# A helical minibinder against a fungal glutaredoxin

This site on an Ascomycota glutaredoxin poses a problem of mixed chemistry. Exposed nonpolar side chains lie close to a cluster of lysine and arginine, with an aspartate nearby, and a small binder has to accommodate them all on one face.

Target sequence: MTMLPICLLSTEVKAAIDKAVASAPVVLFMKGTPETPQCGFSRASIQILGLQGVDPKKFTAFNVLEDPELRQGIKEYSDWPTIPQLYVEKEFIGGCDILMSMHQNGELAKLLAEKGVLVTGEPETEK

Starting binder: LREMMEALEERLVEMMFNGPSEEQIEKLKKRVDELKRMVEEQGDDDEDILDFIIMFERMYKLWKKENQ

All structures here were computed, and every binding outcome is a prediction drawn from a modelled interface, with nothing measured.

The starting binder met the target with helices 1 and 3. Helix 1 lay across the target's G40, F41, A44, I48 and M100. Helix 3 set E47, D48 and D51 against the target's basic K31, R71 and K75, then ran along its W80–T82 loop to D97. Each mutant was built on the best design so far, called the working design, and compared with it.

## Helix 1 and the nonpolar patch

Following L12F/F17S, the complex showed greatly impaired predicted binding. Binder F17 had packed on the target's A44, I48 and M100, with a backbone hydrogen bond to Q104, whereas serine only grazed Q104. Neighbouring M16 also lost target F41, C96 and D97. F12 still touched F41 as leucine had, so removal of the ring at 17 was the likelier cause.

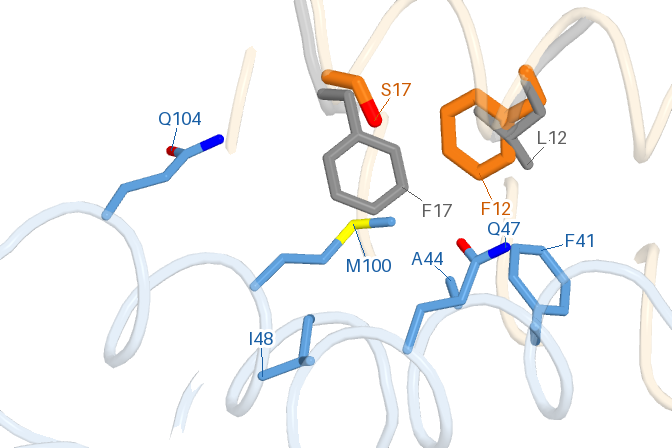
F17S and L12F near target F41, A44, I48 and M100, with old side chains gray, new ones orange and target residues blue. Each close-up shows one of several predicted models, with close polar atoms joined by dashes; a bond that most other predictions lack is treated as absent in the text.

For E9L/F17M, the predicted call was much reduced binding. Binder L9 packed on target G40 and F41 but could not make glutamate's hydrogen bond to the G40 backbone. M17 left the nonpolar patch and just brushed target H103, and binder M16 shed the same contacts as before. A flexible nonpolar chain apparently did not replace the ring, though either swap could have contributed.

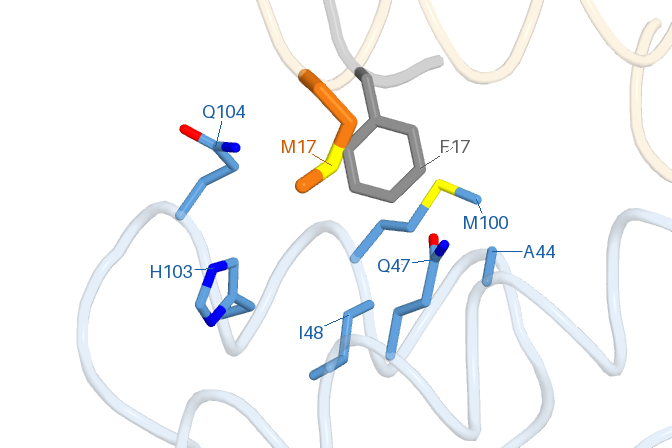
F17M with target A44, I48, M100 and H103.

Once M16N/F17Y was made, the binder was predicted to grip more loosely than the working design. N16 kept target M100 and the backbone bond to Q104 but gave up F41, C96 and D97. Y17 made only glancing contact with target L51, H103 and Q104. Both swaps brought polar groups to a largely nonpolar surface, a plausible reason for the loss.

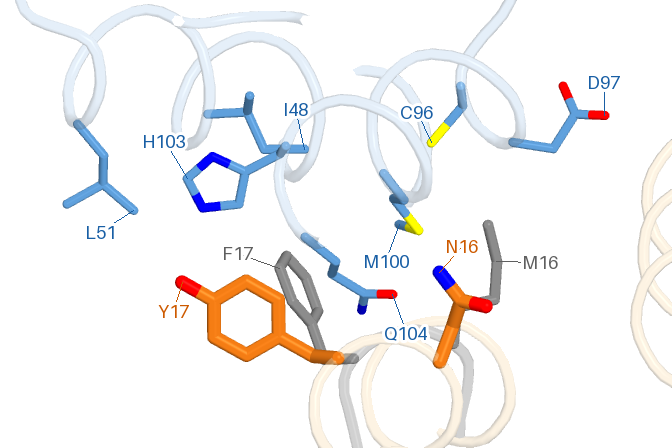
F17Y and M16N with target I48, L51, C96, D97 and M100.

## The basic cluster and the helix 1 face

The predicted outcome for V13I/D51E was a gain. Binder I13 covered target G40 and F41, as valine had. E51 preserved the salt bridges to target K31, R71 and K75, and its longer chain also packed on T82. Binder R58 gained a hydrogen bond to T82, while M55 lost that residue and M16 lost F41. Each swap added a carbon without changing chemical character, which may have improved the fit. Both entered the working design.

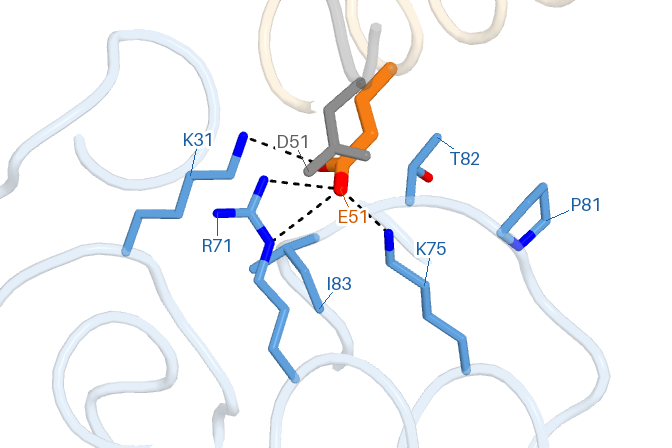
D51E with target K31, R71, K75 and T82.

With E9D/F17Y/E47R applied, predicted binding went down sharply. Binder D9 still bonded to the target's G40 backbone but no longer packed on F41. Y17 traded the nonpolar patch for a hydrogen bond to target Q47. Binder E47 had formed salt bridges with target R71 and K75, and arginine instead put a positive charge beside R71. Any of these could have hurt.

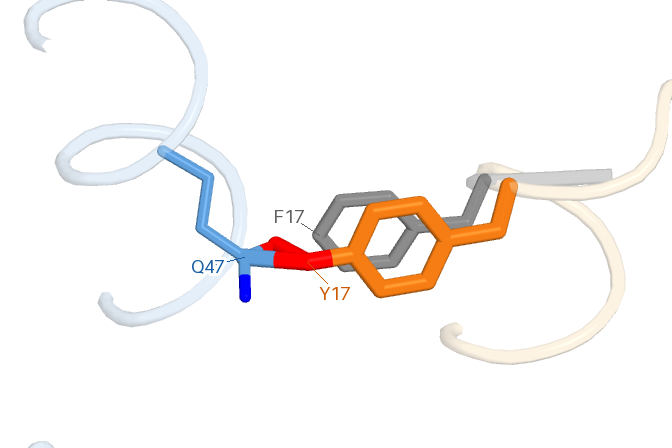
F17Y near target Q47, with the old binder laid onto the new pose.

Against this target, L12F/M16L made for a worse predicted binder. F12 again stayed on target F41. L16 retained M100 but lost C96, D97 and the backbone bond to Q104, and binder F17 and R58 lost hydrogen bonds too. Branched leucine may have fitted less well than flexible methionine, although the larger residue at 12 remained a suspect.

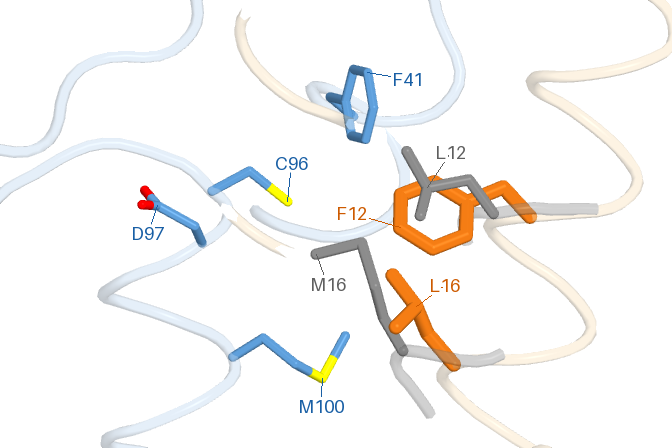
M16L and L12F with target F41, C96, D97 and M100.

Following E51D/R58L, the modelled complex showed impaired binding. Binder D51 kept the salt bridges but no longer packed on target T82. L58 still lay on target W80, yet lacked arginine's hydrogen bond to T82 and salt bridge to D97. Since R58 changed too, this was no clean test of aspartate against glutamate.

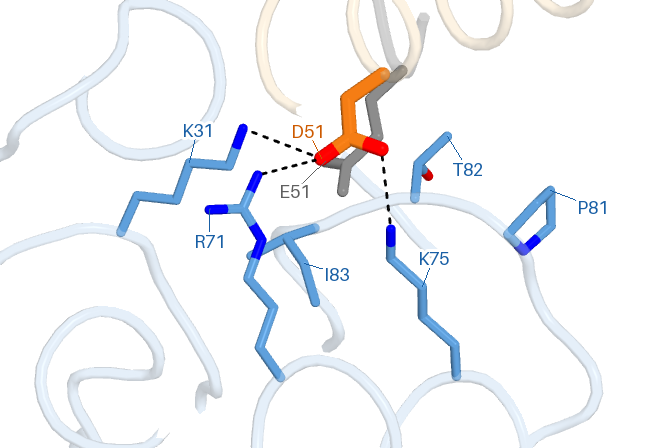
E51D with target K31, R71, K75 and T82.

E47R/E51I drew a prediction of greatly reduced binding. Binder I51 kept the packing on target T82 but none of the salt bridges, and R47 sat near the like-charged K75. Helix 1 also lost its hydrogen bonds from E9 and F17. The likely problem was a basic cluster deprived of acidic partners and confronted with another positive charge.

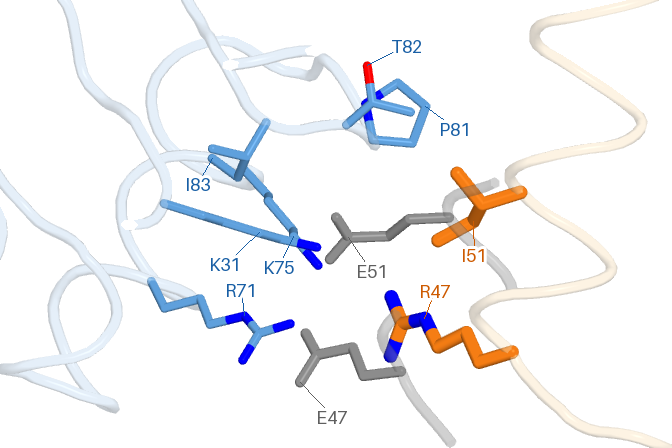
E51I and E47R with target K31, R71, K75 and T82.

## Helix 2 and the polar contacts

Once E34A/L35F was made, the binder was expected to grip more tightly than the working design. Both positions lay on helix 2 and had no steady target contact before or after, so the contacts did not explain the gain. An effect on the binder's own fold was possible. Both swaps were carried forward.

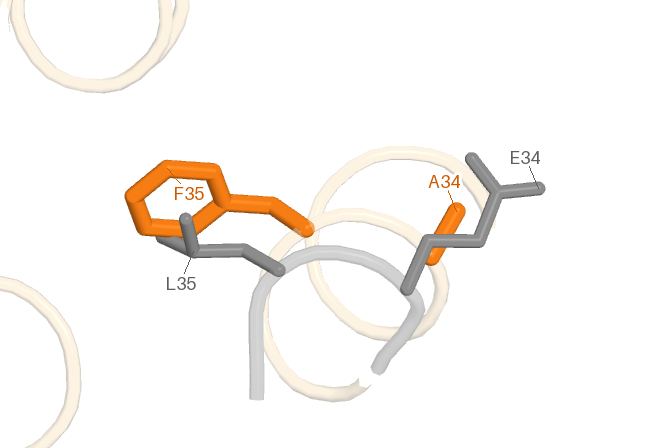
E34A and L35F, with no target residue close enough to draw.

The computed outcome for E9A/E51M was a large loss. Binder A9 touched target F41 but had no side-chain bond to G40. M51 packed on target P81 and T82 while forfeiting the salt bridges, and binder E47 and I54 lost some packing. The new nonpolar contact evidently did not make up for removing the carboxylates.

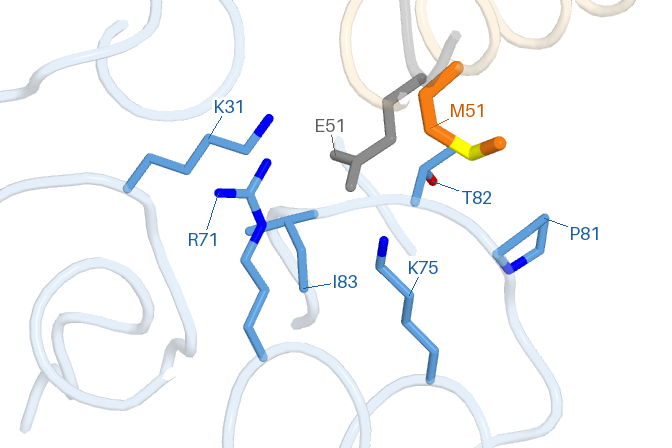
E51M with target K31, R71, K75, P81 and T82.

When E9D/I13L was applied, predicted binding fell steeply. The shorter binder D9 only skimmed target C39, G40 and F41, without the hydrogen bond. L13 contacted G40 and F41 just as isoleucine had. This pointed toward position 9, but aspartate had managed that bond in an earlier mutant, and leucine's different shape could also have mattered.

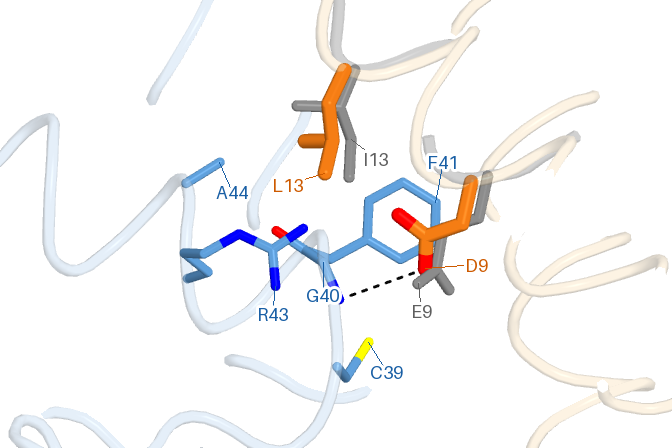
I13L and E9D with target C39, G40 and F41.

E47R/D48E/E51K made for a far worse binder in the prediction. The complex could not be modelled with confidence, so no new contacts could be assigned. Reversing the charges at binder positions 47 and 51, which had paired with the target's basic cluster, probably caused repulsion. Little could be inferred about the conservative D48E.

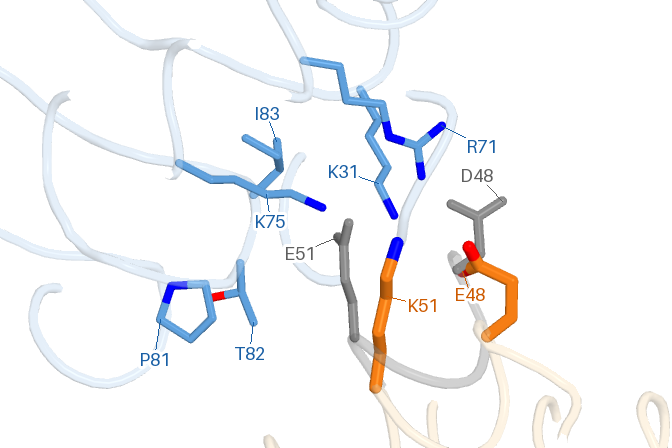
E51K and D48E with target K31, R71 and K75.

## Helix 3 along the T82 loop

Following S21T/M55E, predicted binding was essentially unchanged. Binder position 21, in a loop, stayed clear of the target. M55 had packed on target F41 and D97. E55 kept F41 and added packing and a hydrogen bond with T82, but brought its negative charge near D97. Those effects may have cancelled, and neither swap was kept.

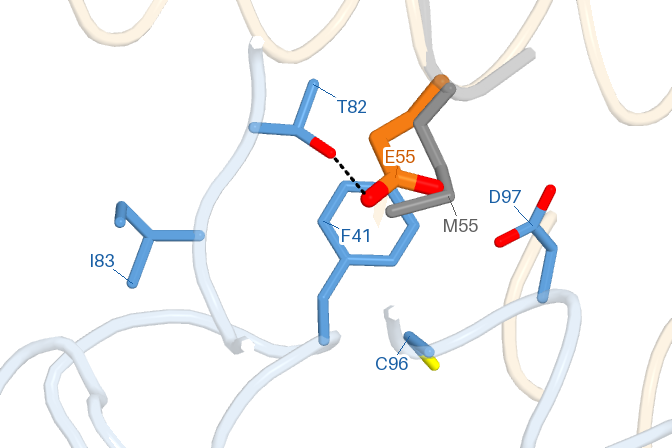
M55E with target F41, T82 and D97.

For I13F/I54A/R58E, the predicted call was a large reduction in binding. Binder F13 touched target F41 and A44 but left G40, and E9 lost its bond there. A54 kept target P81 but lost T82. E58 touched only P81, giving up arginine's contacts with W80, T82 and D97. With both helices disturbed, no single swap could be blamed.

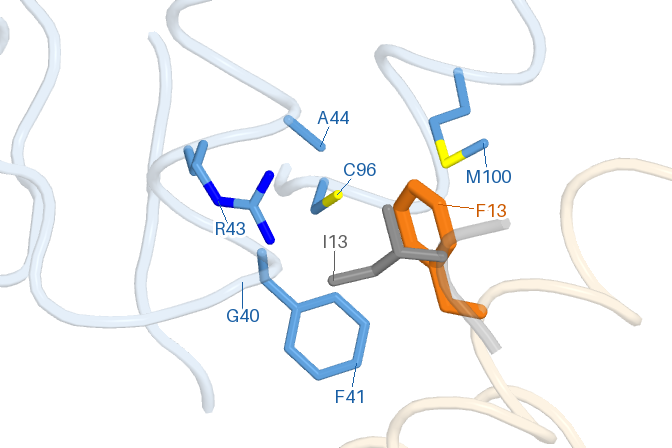
I13F with target G40, F41 and A44.

Once E47Y/E51W/F52Y was made, the binder was predicted to hold far more loosely than the working design. No reliable binding arrangement emerged. Bulky rings had replaced acids that paired with the target's basic cluster, and binder position 52, previously on target F41, had acquired a hydroxyl. Lost charge pairing and crowding were both plausible causes.

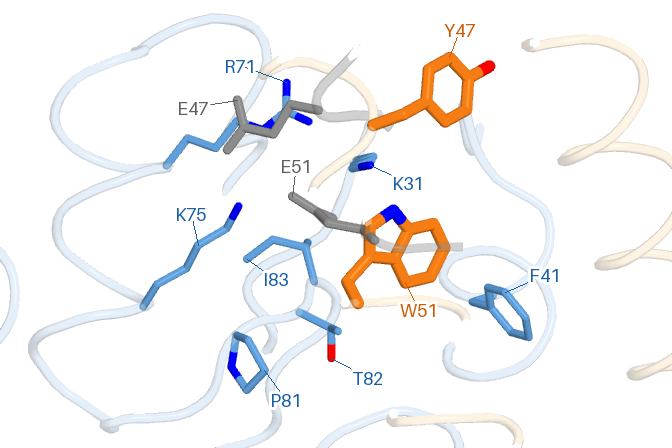
E51W and E47Y with target K31, R71 and K75.

The predicted outcome for E51Q/L62I was a loss. Binder Q51 kept the packing on target T82 and bonded to the I83 backbone, but the salt bridges were gone, as was binder E47's packing on R71. I62 packed on target D97, which leucine had scarcely reached. Because glutamine is nearly glutamate's shape, this suggested that the charge at 51 mattered.

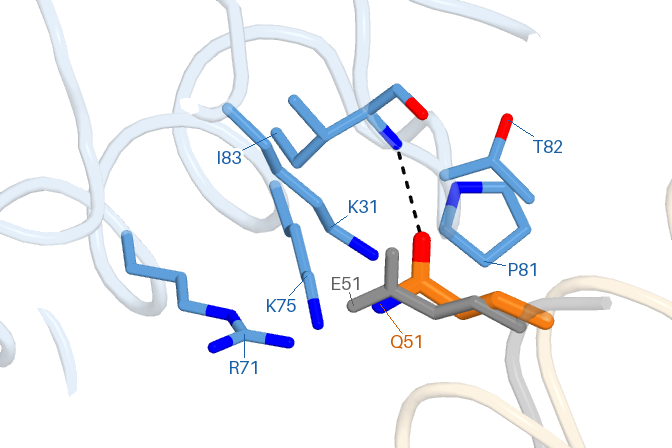
E51Q with target K31, R71, K75, T82 and I83.

With M15L/K30R/M55E applied, predicted binding went up. Binder positions 15 and 30 had no steady target contact in either form. E55 packed on target F41 and hydrogen-bonded to T82 and the D97 backbone, despite D97's nearby charge. Binder E9 gained packing on G40, I13 on A44 and M59 on F41, while M16 lost C96. M55E had been neutral alongside S21T, so the gain could not be credited to it alone. All three swaps were kept.

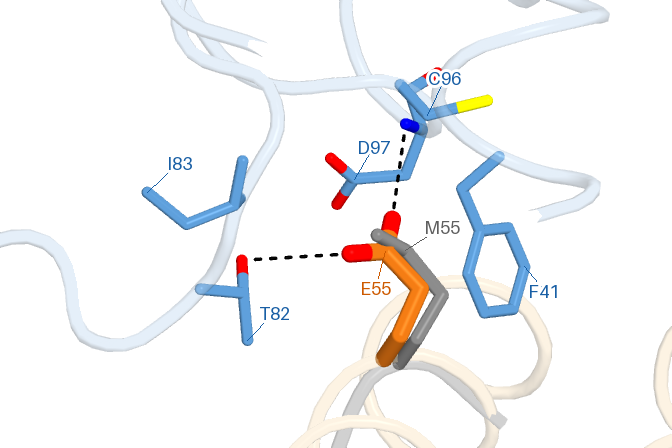
M55E with target F41, T82, C96 and D97.

## The whole interface

The best design combined V13I, M15L, K30R, E34A, L35F, D51E and M55E. It was predicted to bind far better than the start, with a confidently modelled interface.

Final binder: LREMMEALEERLIELMFNGPSEEQIEKLKRRVDAFKRMVEEQGDDDEDILEFIIEFERMYKLWKKENQ

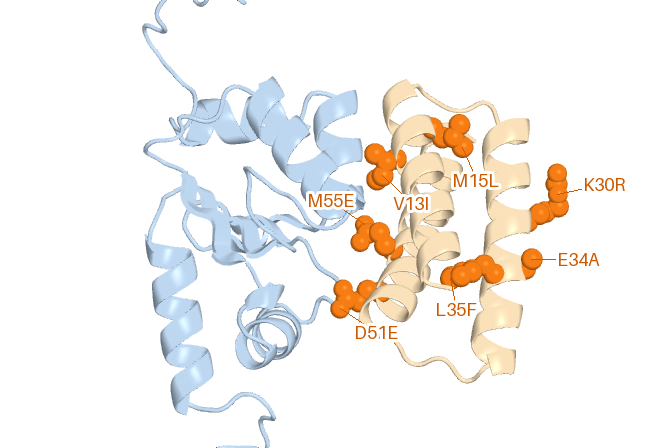
The final complex, with the target pale blue, the binder pale orange and side chains that differ from the start as orange spheres.

No swap was tested alone, so the preferences of individual positions are inferences. On helix 1, the predictions favored phenylalanine at binder position 17 for target A44, I48 and M100, with methionine at 16 beside it. They favored leucine at 12 and isoleucine at 13 over target F41, and glutamate at 9 to reach the G40 backbone. Every mutant that replaced E9, M16 or F17 fared worse.

On helix 3, the predictions favored acids at binder positions 47, 48 and 51 facing target K31, R71 and K75, with glutamate at 51 also reaching T82. Arginine at 58 suited target W80, T82 and D97. Binder F52, I54 and M59 supplied nonpolar packing, and position 55 accepted methionine or a hydrogen-bonding glutamate. The predictions argued most consistently against neutral or positive side chains opposite the basic cluster, and against replacing the phenyl ring at 17, even with tyrosine.